Mutations in a nanobody against chemotaxis protein CheW

The target was chemotaxis protein CheW from Oxalobacteraceae: MAKQTYGNSTALVDEEDVTETRQYLTFSVGTEVFALAIATIKEILRNVQLATVPLMPSHMRGVINLRGAVVPVIDLALLFERSATEISKRTSVIVLEISDEGESLDIGIMVDAVSAVIEIGEEKIEPAPSFGTPVRAEFIEGLGKLDEGFVIILNAERTFSLRNMAPEPEADA

The starting nanobody, numbered sequentially along its chain, was: QLQLVESGGGLVQAGGSMRLSCAASRNIFDLLVGWHRQAPGKQRELVAKILFYTTNYADSVKGRFTISRDNTKNTVYLQMNSLKVEDTAVYYCAADDFLKKEYYWGQGTQVTVSS

Predicted complex (target, then binder):
């Protein structure tokens, strides 16, 4: 009899004066730490066996078989225009569910390490600056204000849109 | 459904060492696992936590305590060195399945540090 329902401990807010908060998973890509909303995360995997497929997009590391479904795995460092992730014991694949034109799909993202689970109130999320960001500003949902410093919150749909995973050819107008 | 069973507590002299174990009934690698302690008359406090290979410690134990895990045994450890009398407490293992929003506690193991 040691199970507790999540959120039934002594919460930071009472039931009458609830500030909306969301949980985020923090993770590292190189020396930088990012966050994704936990609501978009289905699983966190390690020691995955990737299979390569022909004509993979440049940011893709391969695919995995997840309970019979083929799930593409994107190397987040490559998507951020860095060197490919060096696979180690800490390497993780975060499986997300994202919407693409009204259809949901699963995608895995490879990161260097998962760090923490944190809560951030909506009032503590600030807009990202228009330049000087460590990744393309379109990927950033906002900056989450913490007791000490900020964390970059990624927008899953904008970051992992299929249009962002392939080089865009020059188009004839 | 997850069961956590702590072991390894007992009596130890100040300056000594002790290792606590938290055996889980299933794989807990993707759970946020932590050790908490509650001294007599005090509130329960987080001591150390681990998620995958990332660890964090309370300031009062940094440099003296180490959290680790053996995934083949579904077991998380707390190695406690340079023990002090103020480390005397019941130590609890906890696991947070944050994706399912479920939280599990063990029944605790007593650690008593004598001068």

All structures and effects described here were predicted by computation, and none was checked by experiment.

Design 1. With the starting nanobody as the template, tyrosine in place of Phe52 and asparagine in place of Tyr53, both in CDR2, reduced predicted binding. Phe52 had rested against CheW's Ile44 and Val114, and Tyr53 against its Lys89 and Arg90. The variant could not be placed reliably. A hydroxyl beside hydrophobic residues or the loss of the ring at position 53 may have been responsible.

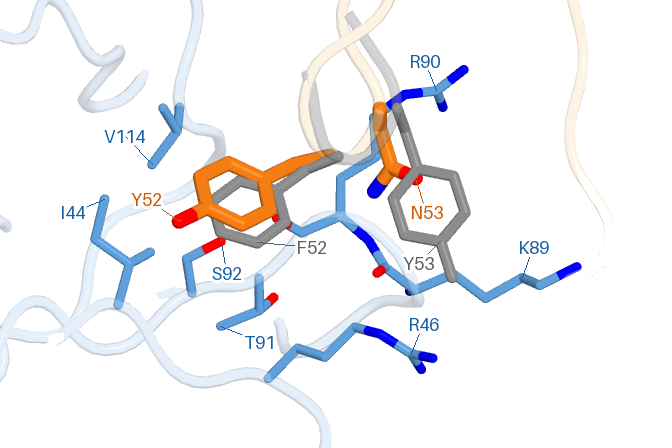
Tyrosine in place of Phe52 and asparagine in place of Tyr53, overlaid on the template's pose near CheW's Ile44, Lys89, Arg90 and Val114, with old side chains gray, new ones orange and target residues blue. In every panel, a dashed line is a polar contact in that particular model; only those that persist from model to model count as bonds in the text.

Design 2. Arginine in place of Lys101, in CDR3, ranked far lower than the template. The lysine had made no lasting contact with CheW, and the variant's binding position was uncertain. The positive charge was preserved, and the contacts did not explain the loss.

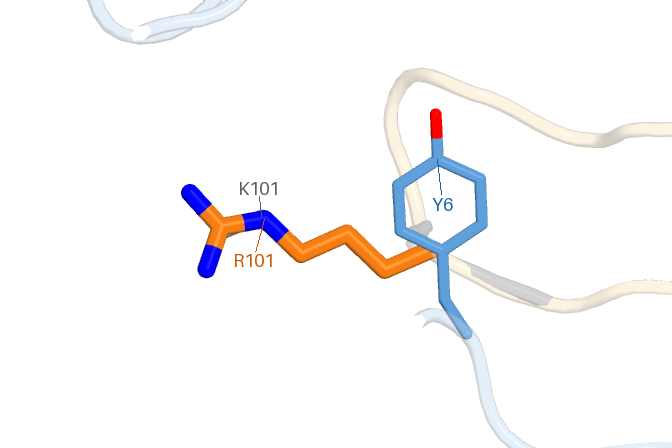
Arginine in place of Lys101, overlaid on the template's pose near CheW's Tyr6.

Design 3. Leucine in place of Phe29 (CDR1), leucine in place of Tyr53 and valine in place of Glu102 (CDR3) were together predicted to be very damaging. The original residues had met CheW's basic side chains: Phe29 at Arg46, Tyr53 at Lys89 and Arg90, and Glu102 in a salt bridge with Lys3. No dependable complex emerged, perhaps because aliphatic replacements offered neither aromatic faces nor negative charge.

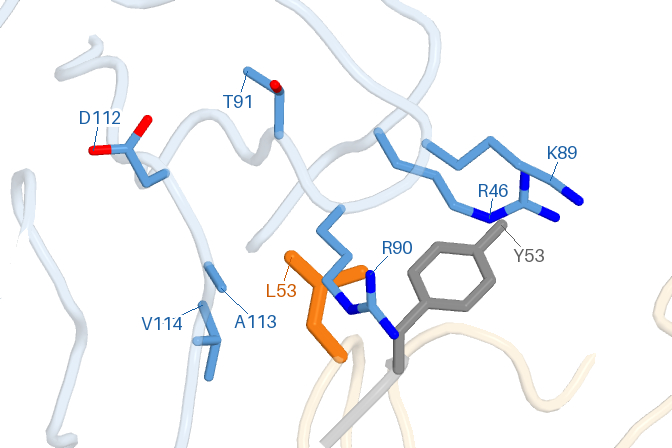
Leucine in place of Tyr53, overlaid on the template's pose near CheW's Arg46, Lys89 and Arg90.

Design 4. Asparagine in place of Asp30 (CDR1), glutamate in place of Tyr53 and arginine in place of Lys101 improved predicted binding, and this design became the template. The nanobody shifted, engaging two previously idle positions. Asn30 hydrogen-bonded to the backbone of CheW's Ile44, while Arg101 lay against CheW's Tyr6 and formed a backbone-to-backbone hydrogen bond with it. Glu53 kept contact with the target's Arg90 and gained a salt bridge to Arg46, suiting this basic patch. No single mutation could be credited, although design 2 suggested that Arg101 depended on its companions.

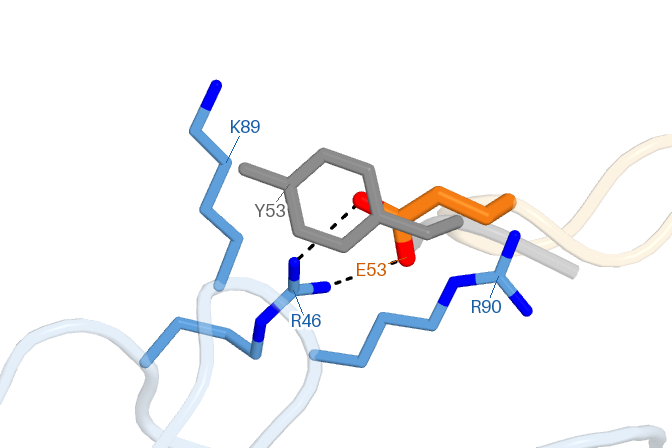
Glutamate in place of Tyr53, with CheW's Arg46, Lys89 and Arg90.

Design 5. With tyrosine in place of Glu53, asparagine in place of Thr54 and lysine in place of Arg101, the nanobody was predicted to bind much worse. In the template, Glu53 had paired with CheW's Arg46, and the other two had hydrogen-bonded to its backbone at Ser115 and Tyr6. The variant found no clear orientation. Asn30 evidently did not suffice here, possibly because the salt bridge was also needed.

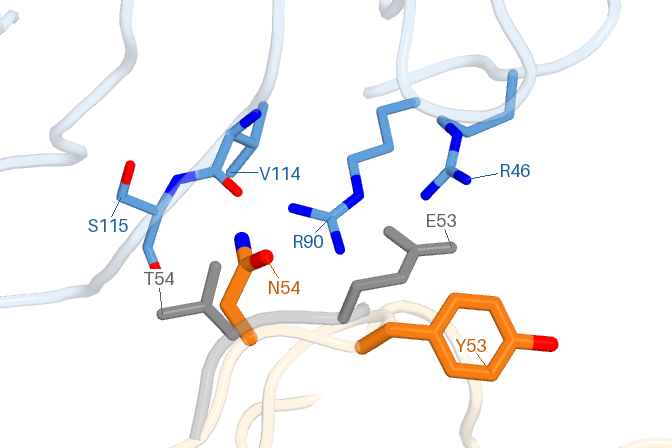
Tyrosine in place of Glu53 and asparagine in place of Thr54, overlaid on the template's pose near CheW's Arg46, Arg90 and Ser115.

Design 6. Phenylalanine in place of Arg101, serine in place of Tyr103 and aspartate in place of Tyr104 sharply reduced predicted binding. This CDR3 stretch had followed CheW's N-terminal segment, pairing backbones at Tyr6 and Gln4 and touching Lys3. Backbone bonds need no particular side chain, so the failure to find a convincing complex may have reflected lost packing or an altered loop shape.

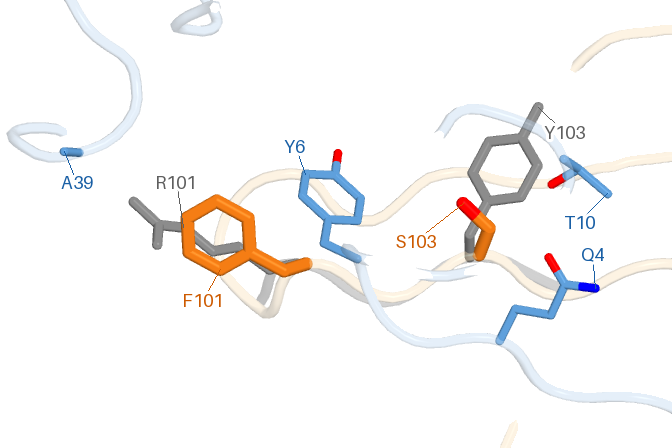
Phenylalanine in place of Arg101 and serine in place of Tyr103, overlaid on the template's pose near CheW's Gln4 and Tyr6.

Design 7. Aspartate in place of Thr54 and arginine in place of Lys100 (CDR3) were predicted to be advantageous, and both were carried forward. Thr54's hydrogen bond to the backbone of CheW's Ser115 gave way to a glancing contact, and position 100 had no stable partner before or after. Elsewhere, Phe52 gained packing against the target's Leu25 and Ser115, and Leu99 against its Ile38. The benefit may therefore have been indirect.

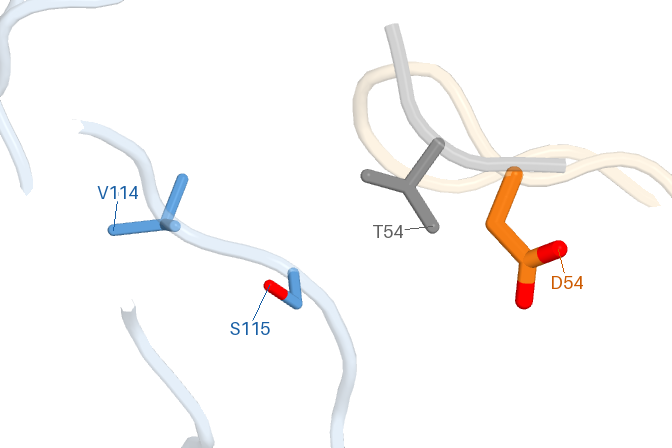
Aspartate in place of Thr54, with CheW's Val114 and Ser115.

Design 8. Given phenylalanine in place of Glu102, the nanobody was predicted to bind far more weakly. Glu102 had lain against CheW's Lys3 and formed a salt bridge with it, which an uncharged ring cannot do. The variant's placement was unreliable, but this lone mutation suggested that the charge pair mattered.

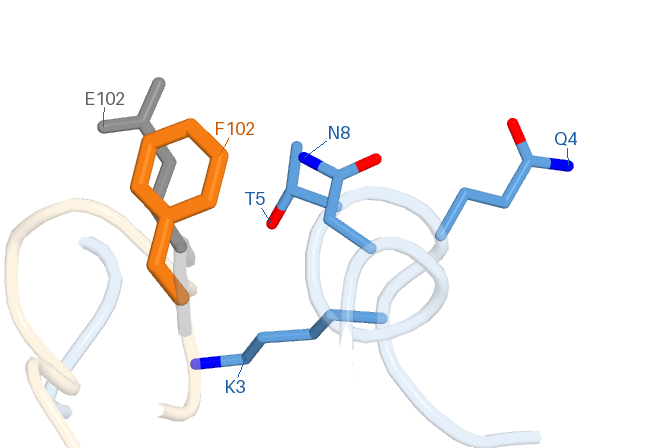
Phenylalanine in place of Glu102, with CheW's Lys3, Gln4 and Thr5.

Design 9. Isoleucine in place of Leu32, in CDR1, ranked higher and gave the new template. Neither side chain made a persistent contact with CheW, and the binder's Leu99 lost its contact with the target's Ile38. The contacts did not account for the gain, though a beta-branched residue might have favored a useful loop conformation.

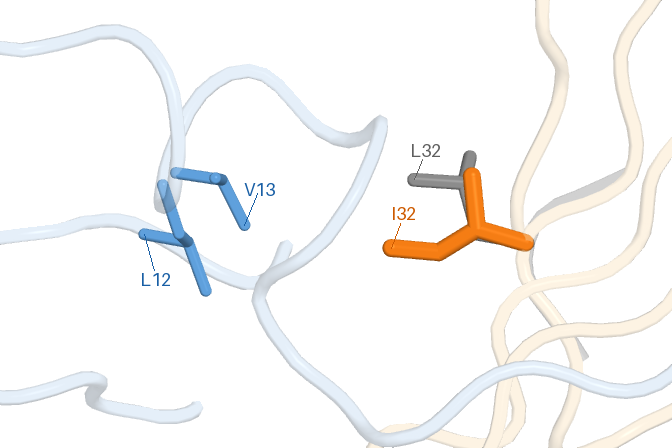
Isoleucine in place of Leu32, with CheW's Leu12 and Val13.

Design 10. Threonine in place of Asn30 was predicted to be highly damaging. Asn30 had both touched CheW's Ile44 and hydrogen-bonded to its backbone, and the variant had no well-defined binding mode. Threonine's shorter, branched side chain may have been unable to reach that backbone.

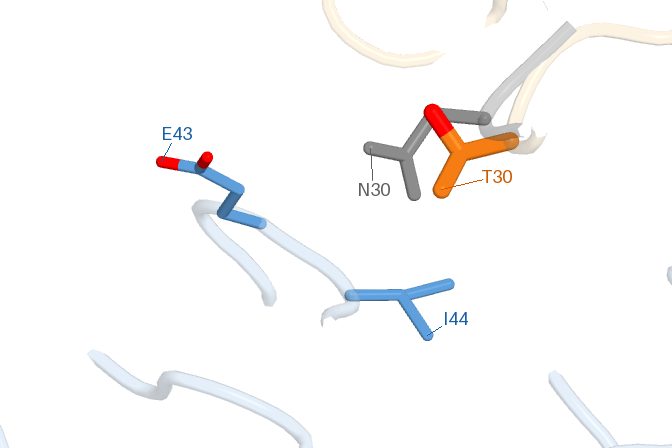
Threonine in place of Asn30, overlaid on the template's pose near CheW's Glu43 and Ile44.

Design 11. Tryptophan in place of Phe29, leucine in place of Arg101 and histidine in place of Tyr103 ranked much lower. The nanobody moved, and the larger ring added CheW's Leu45 and Val114 to the existing contacts with Ile44 and Arg46. However, the backbone bonds to the target's Tyr6 and Gln4 disappeared, as did Glu53's salt bridge. Arg100 paired with CheW's Glu43 but also approached the like charge of its Arg67. The lost polar contacts probably outweighed the added packing.

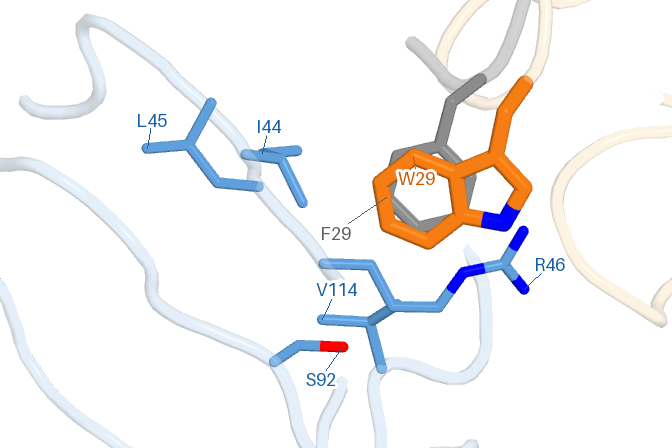
Tryptophan in place of Phe29, with CheW's Ile44, Leu45, Arg46 and Val114.

Design 12. Serine in place of Asn30 and glycine in place of Arg101 reduced predicted binding. In a shifted complex, Ser30 only grazed CheW's Ile44, Gly101 no longer held its Tyr6, and Glu53 left its Arg90. Leu99 gained the target's Ile38 and Ile44, and Arg100 formed a salt bridge with its Glu43, but these apparently did not make up for the lost hydrogen bonds.

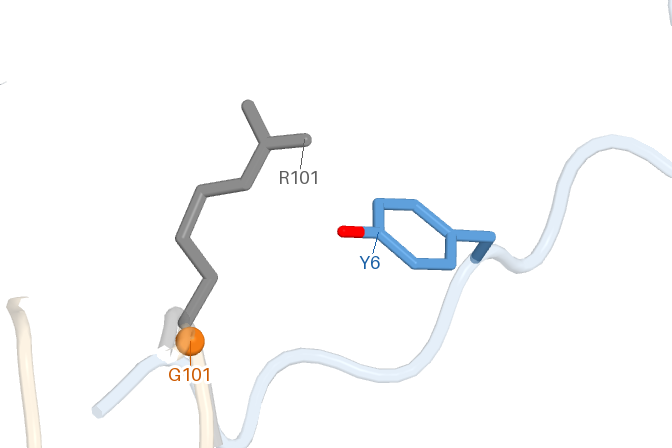
Glycine in place of Arg101, with CheW's Tyr6.

Design 13. With methionine in place of Phe29, tyrosine in place of Asp54 and leucine in place of Phe98 (CDR3), predicted binding was greatly reduced. Phe29 had covered CheW's Ile44 and Arg46, and Phe98 its Ile38, Ile44 and Val117, whereas Asp54 had only brushed Ser115 and Ala116. The new arrangement was uncertain. Removing two rings from this largely hydrophobic surface was a plausible cause, though the bulky Tyr54 could have contributed.

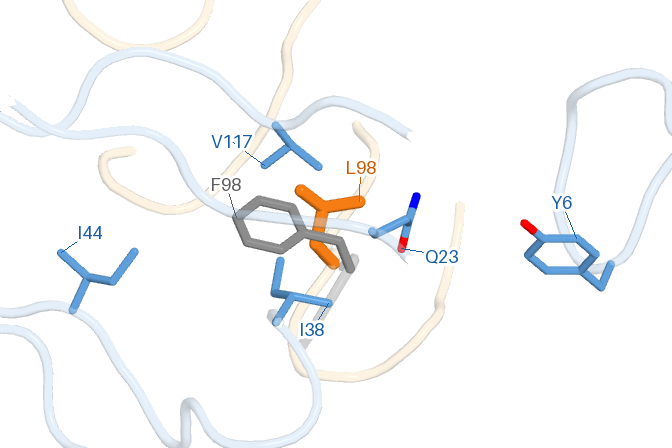
Leucine in place of Phe98, with CheW's Ile38, Ile44 and Val117.

Design 14. Lysine in place of Glu102 and threonine in place of Tyr103 gave a nanobody predicted to bind much more weakly. It shifted, losing the salt bridge to CheW's Lys3, the backbone bond to its Gln4 and Glu53's contact with its Arg90. Neither new residue found a steady partner, and repulsion between Lys102 and the target's Lys3 may have loosened this stretch.

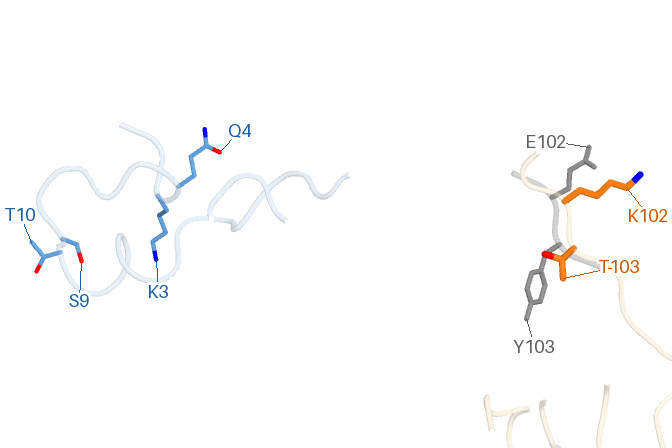
Lysine in place of Glu102 and threonine in place of Tyr103, with CheW's Lys3 and Gln4.

Design 15. Aspartate in place of Asn30, tyrosine in place of Glu53 and lysine in place of Glu102 ranked far lower than the template. The mutations removed the amide that had bonded to CheW's Ile44 backbone and the acids that had paired with its Arg46 and Lys3. No trustworthy complex was obtained, consistent with the loss of polar anchors in all three loops.

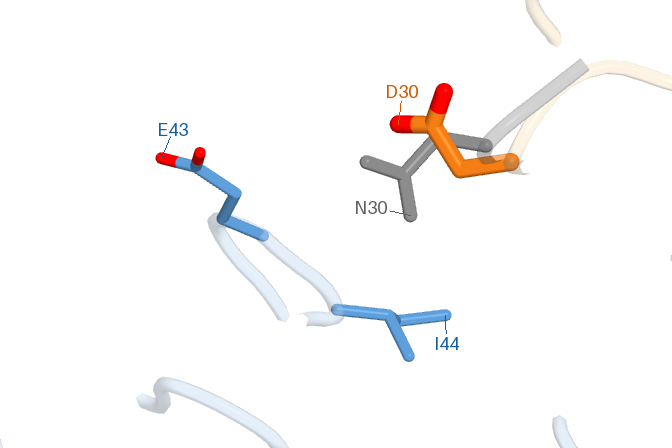
Aspartate in place of Asn30, overlaid on the template's pose near CheW's Glu43 and Ile44.

Design 16. Serine in place of Asn30, this time alone, was predicted to be strongly damaging. Ser30 still touched CheW's Ile44 but lacked the hydrogen bond to its backbone, a likely cause of the loss despite Leu99's added packing against the target's Ile38 and Ile44. The drop exceeded that of design 12, suggesting that Gly101 had softened it, perhaps by letting the nanobody resettle.

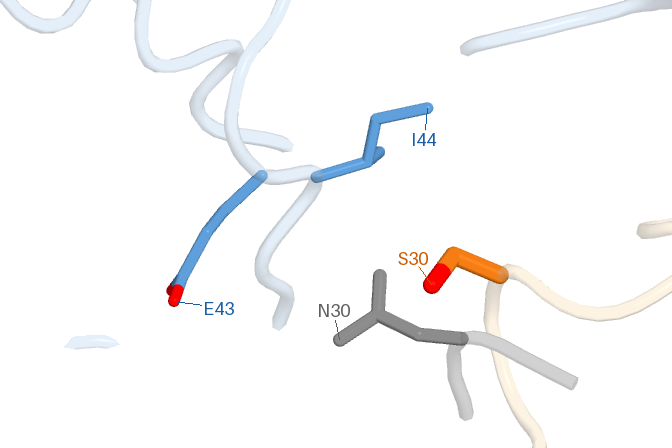
Serine in place of Asn30, with CheW's Glu43 and Ile44.

Design 17. Carrying arginine in place of Leu99, tyrosine in place of Arg101 and isoleucine in place of Glu102, the nanobody was predicted to bind far worse. These CDR3 positions had contacted CheW's Ile41, Tyr6 and Lys3, respectively, and their new contacts could not be established. A charge beside the hydrophobic Ile41 and the missing salt bridge to Lys3 may both have contributed.

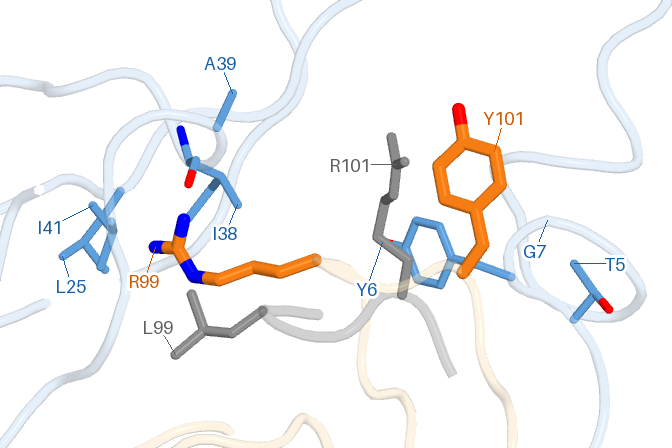
Arginine in place of Leu99 and tyrosine in place of Arg101, overlaid on the template's pose near CheW's Tyr6, Ile38 and Ile41.

Design 9 was the best overall, ranking far higher than the starting nanobody, with a confidently modelled interface. It carried the new residues Asn30, Ile32, Glu53, Asp54, Arg100 and Arg101: QLQLVESGGGLVQAGGSMRLSCAASRNIFNLIVGWHRQAPGKQRELVAKILFEDTNYADSVKGRFTISRDNTKNTVYLQMNSLKVEDTAVYYCAADDFLRREYYWGQGTQVTVSS

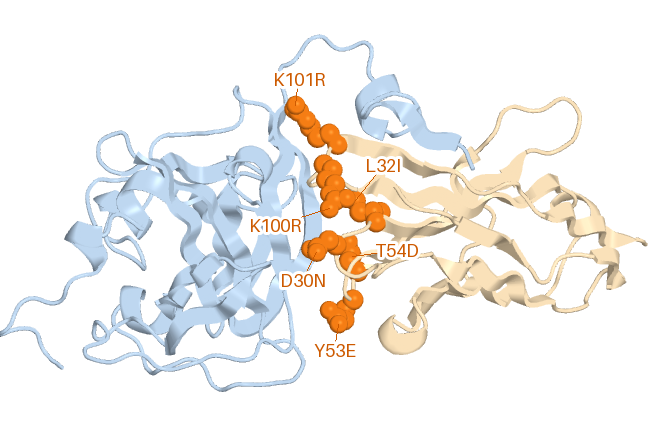
The final complex, with CheW pale blue, the nanobody pale orange and side chains that differ from the start as orange spheres.

The predictions favored a hydrophobic center flanked by polar anchors. The binder's Phe29, Leu51, Phe52, Phe98 and Leu99 covered a CheW surface that included Leu25, Ile38, Ile41, Ile44, Val114 and Val117, although none was mutated alone. Single mutations supported asparagine at position 30 for CheW's Ile44 backbone, glutamate at 102 for its Lys3, and isoleucine at 32 despite its lack of steady contact. Combined mutations pointed to glutamate at 53 for the target's Arg46, and to a binder backbone at 101, 103 and 105 able to pair with CheW's Tyr6, Gln4 and Ala2, as it did in the final complex. The predictions argued against shortening Asn30, removing or reversing either glutamate's charge, replacing the central phenylalanines, and trading hydrogen bonds to the target's backbone for extra hydrophobic packing.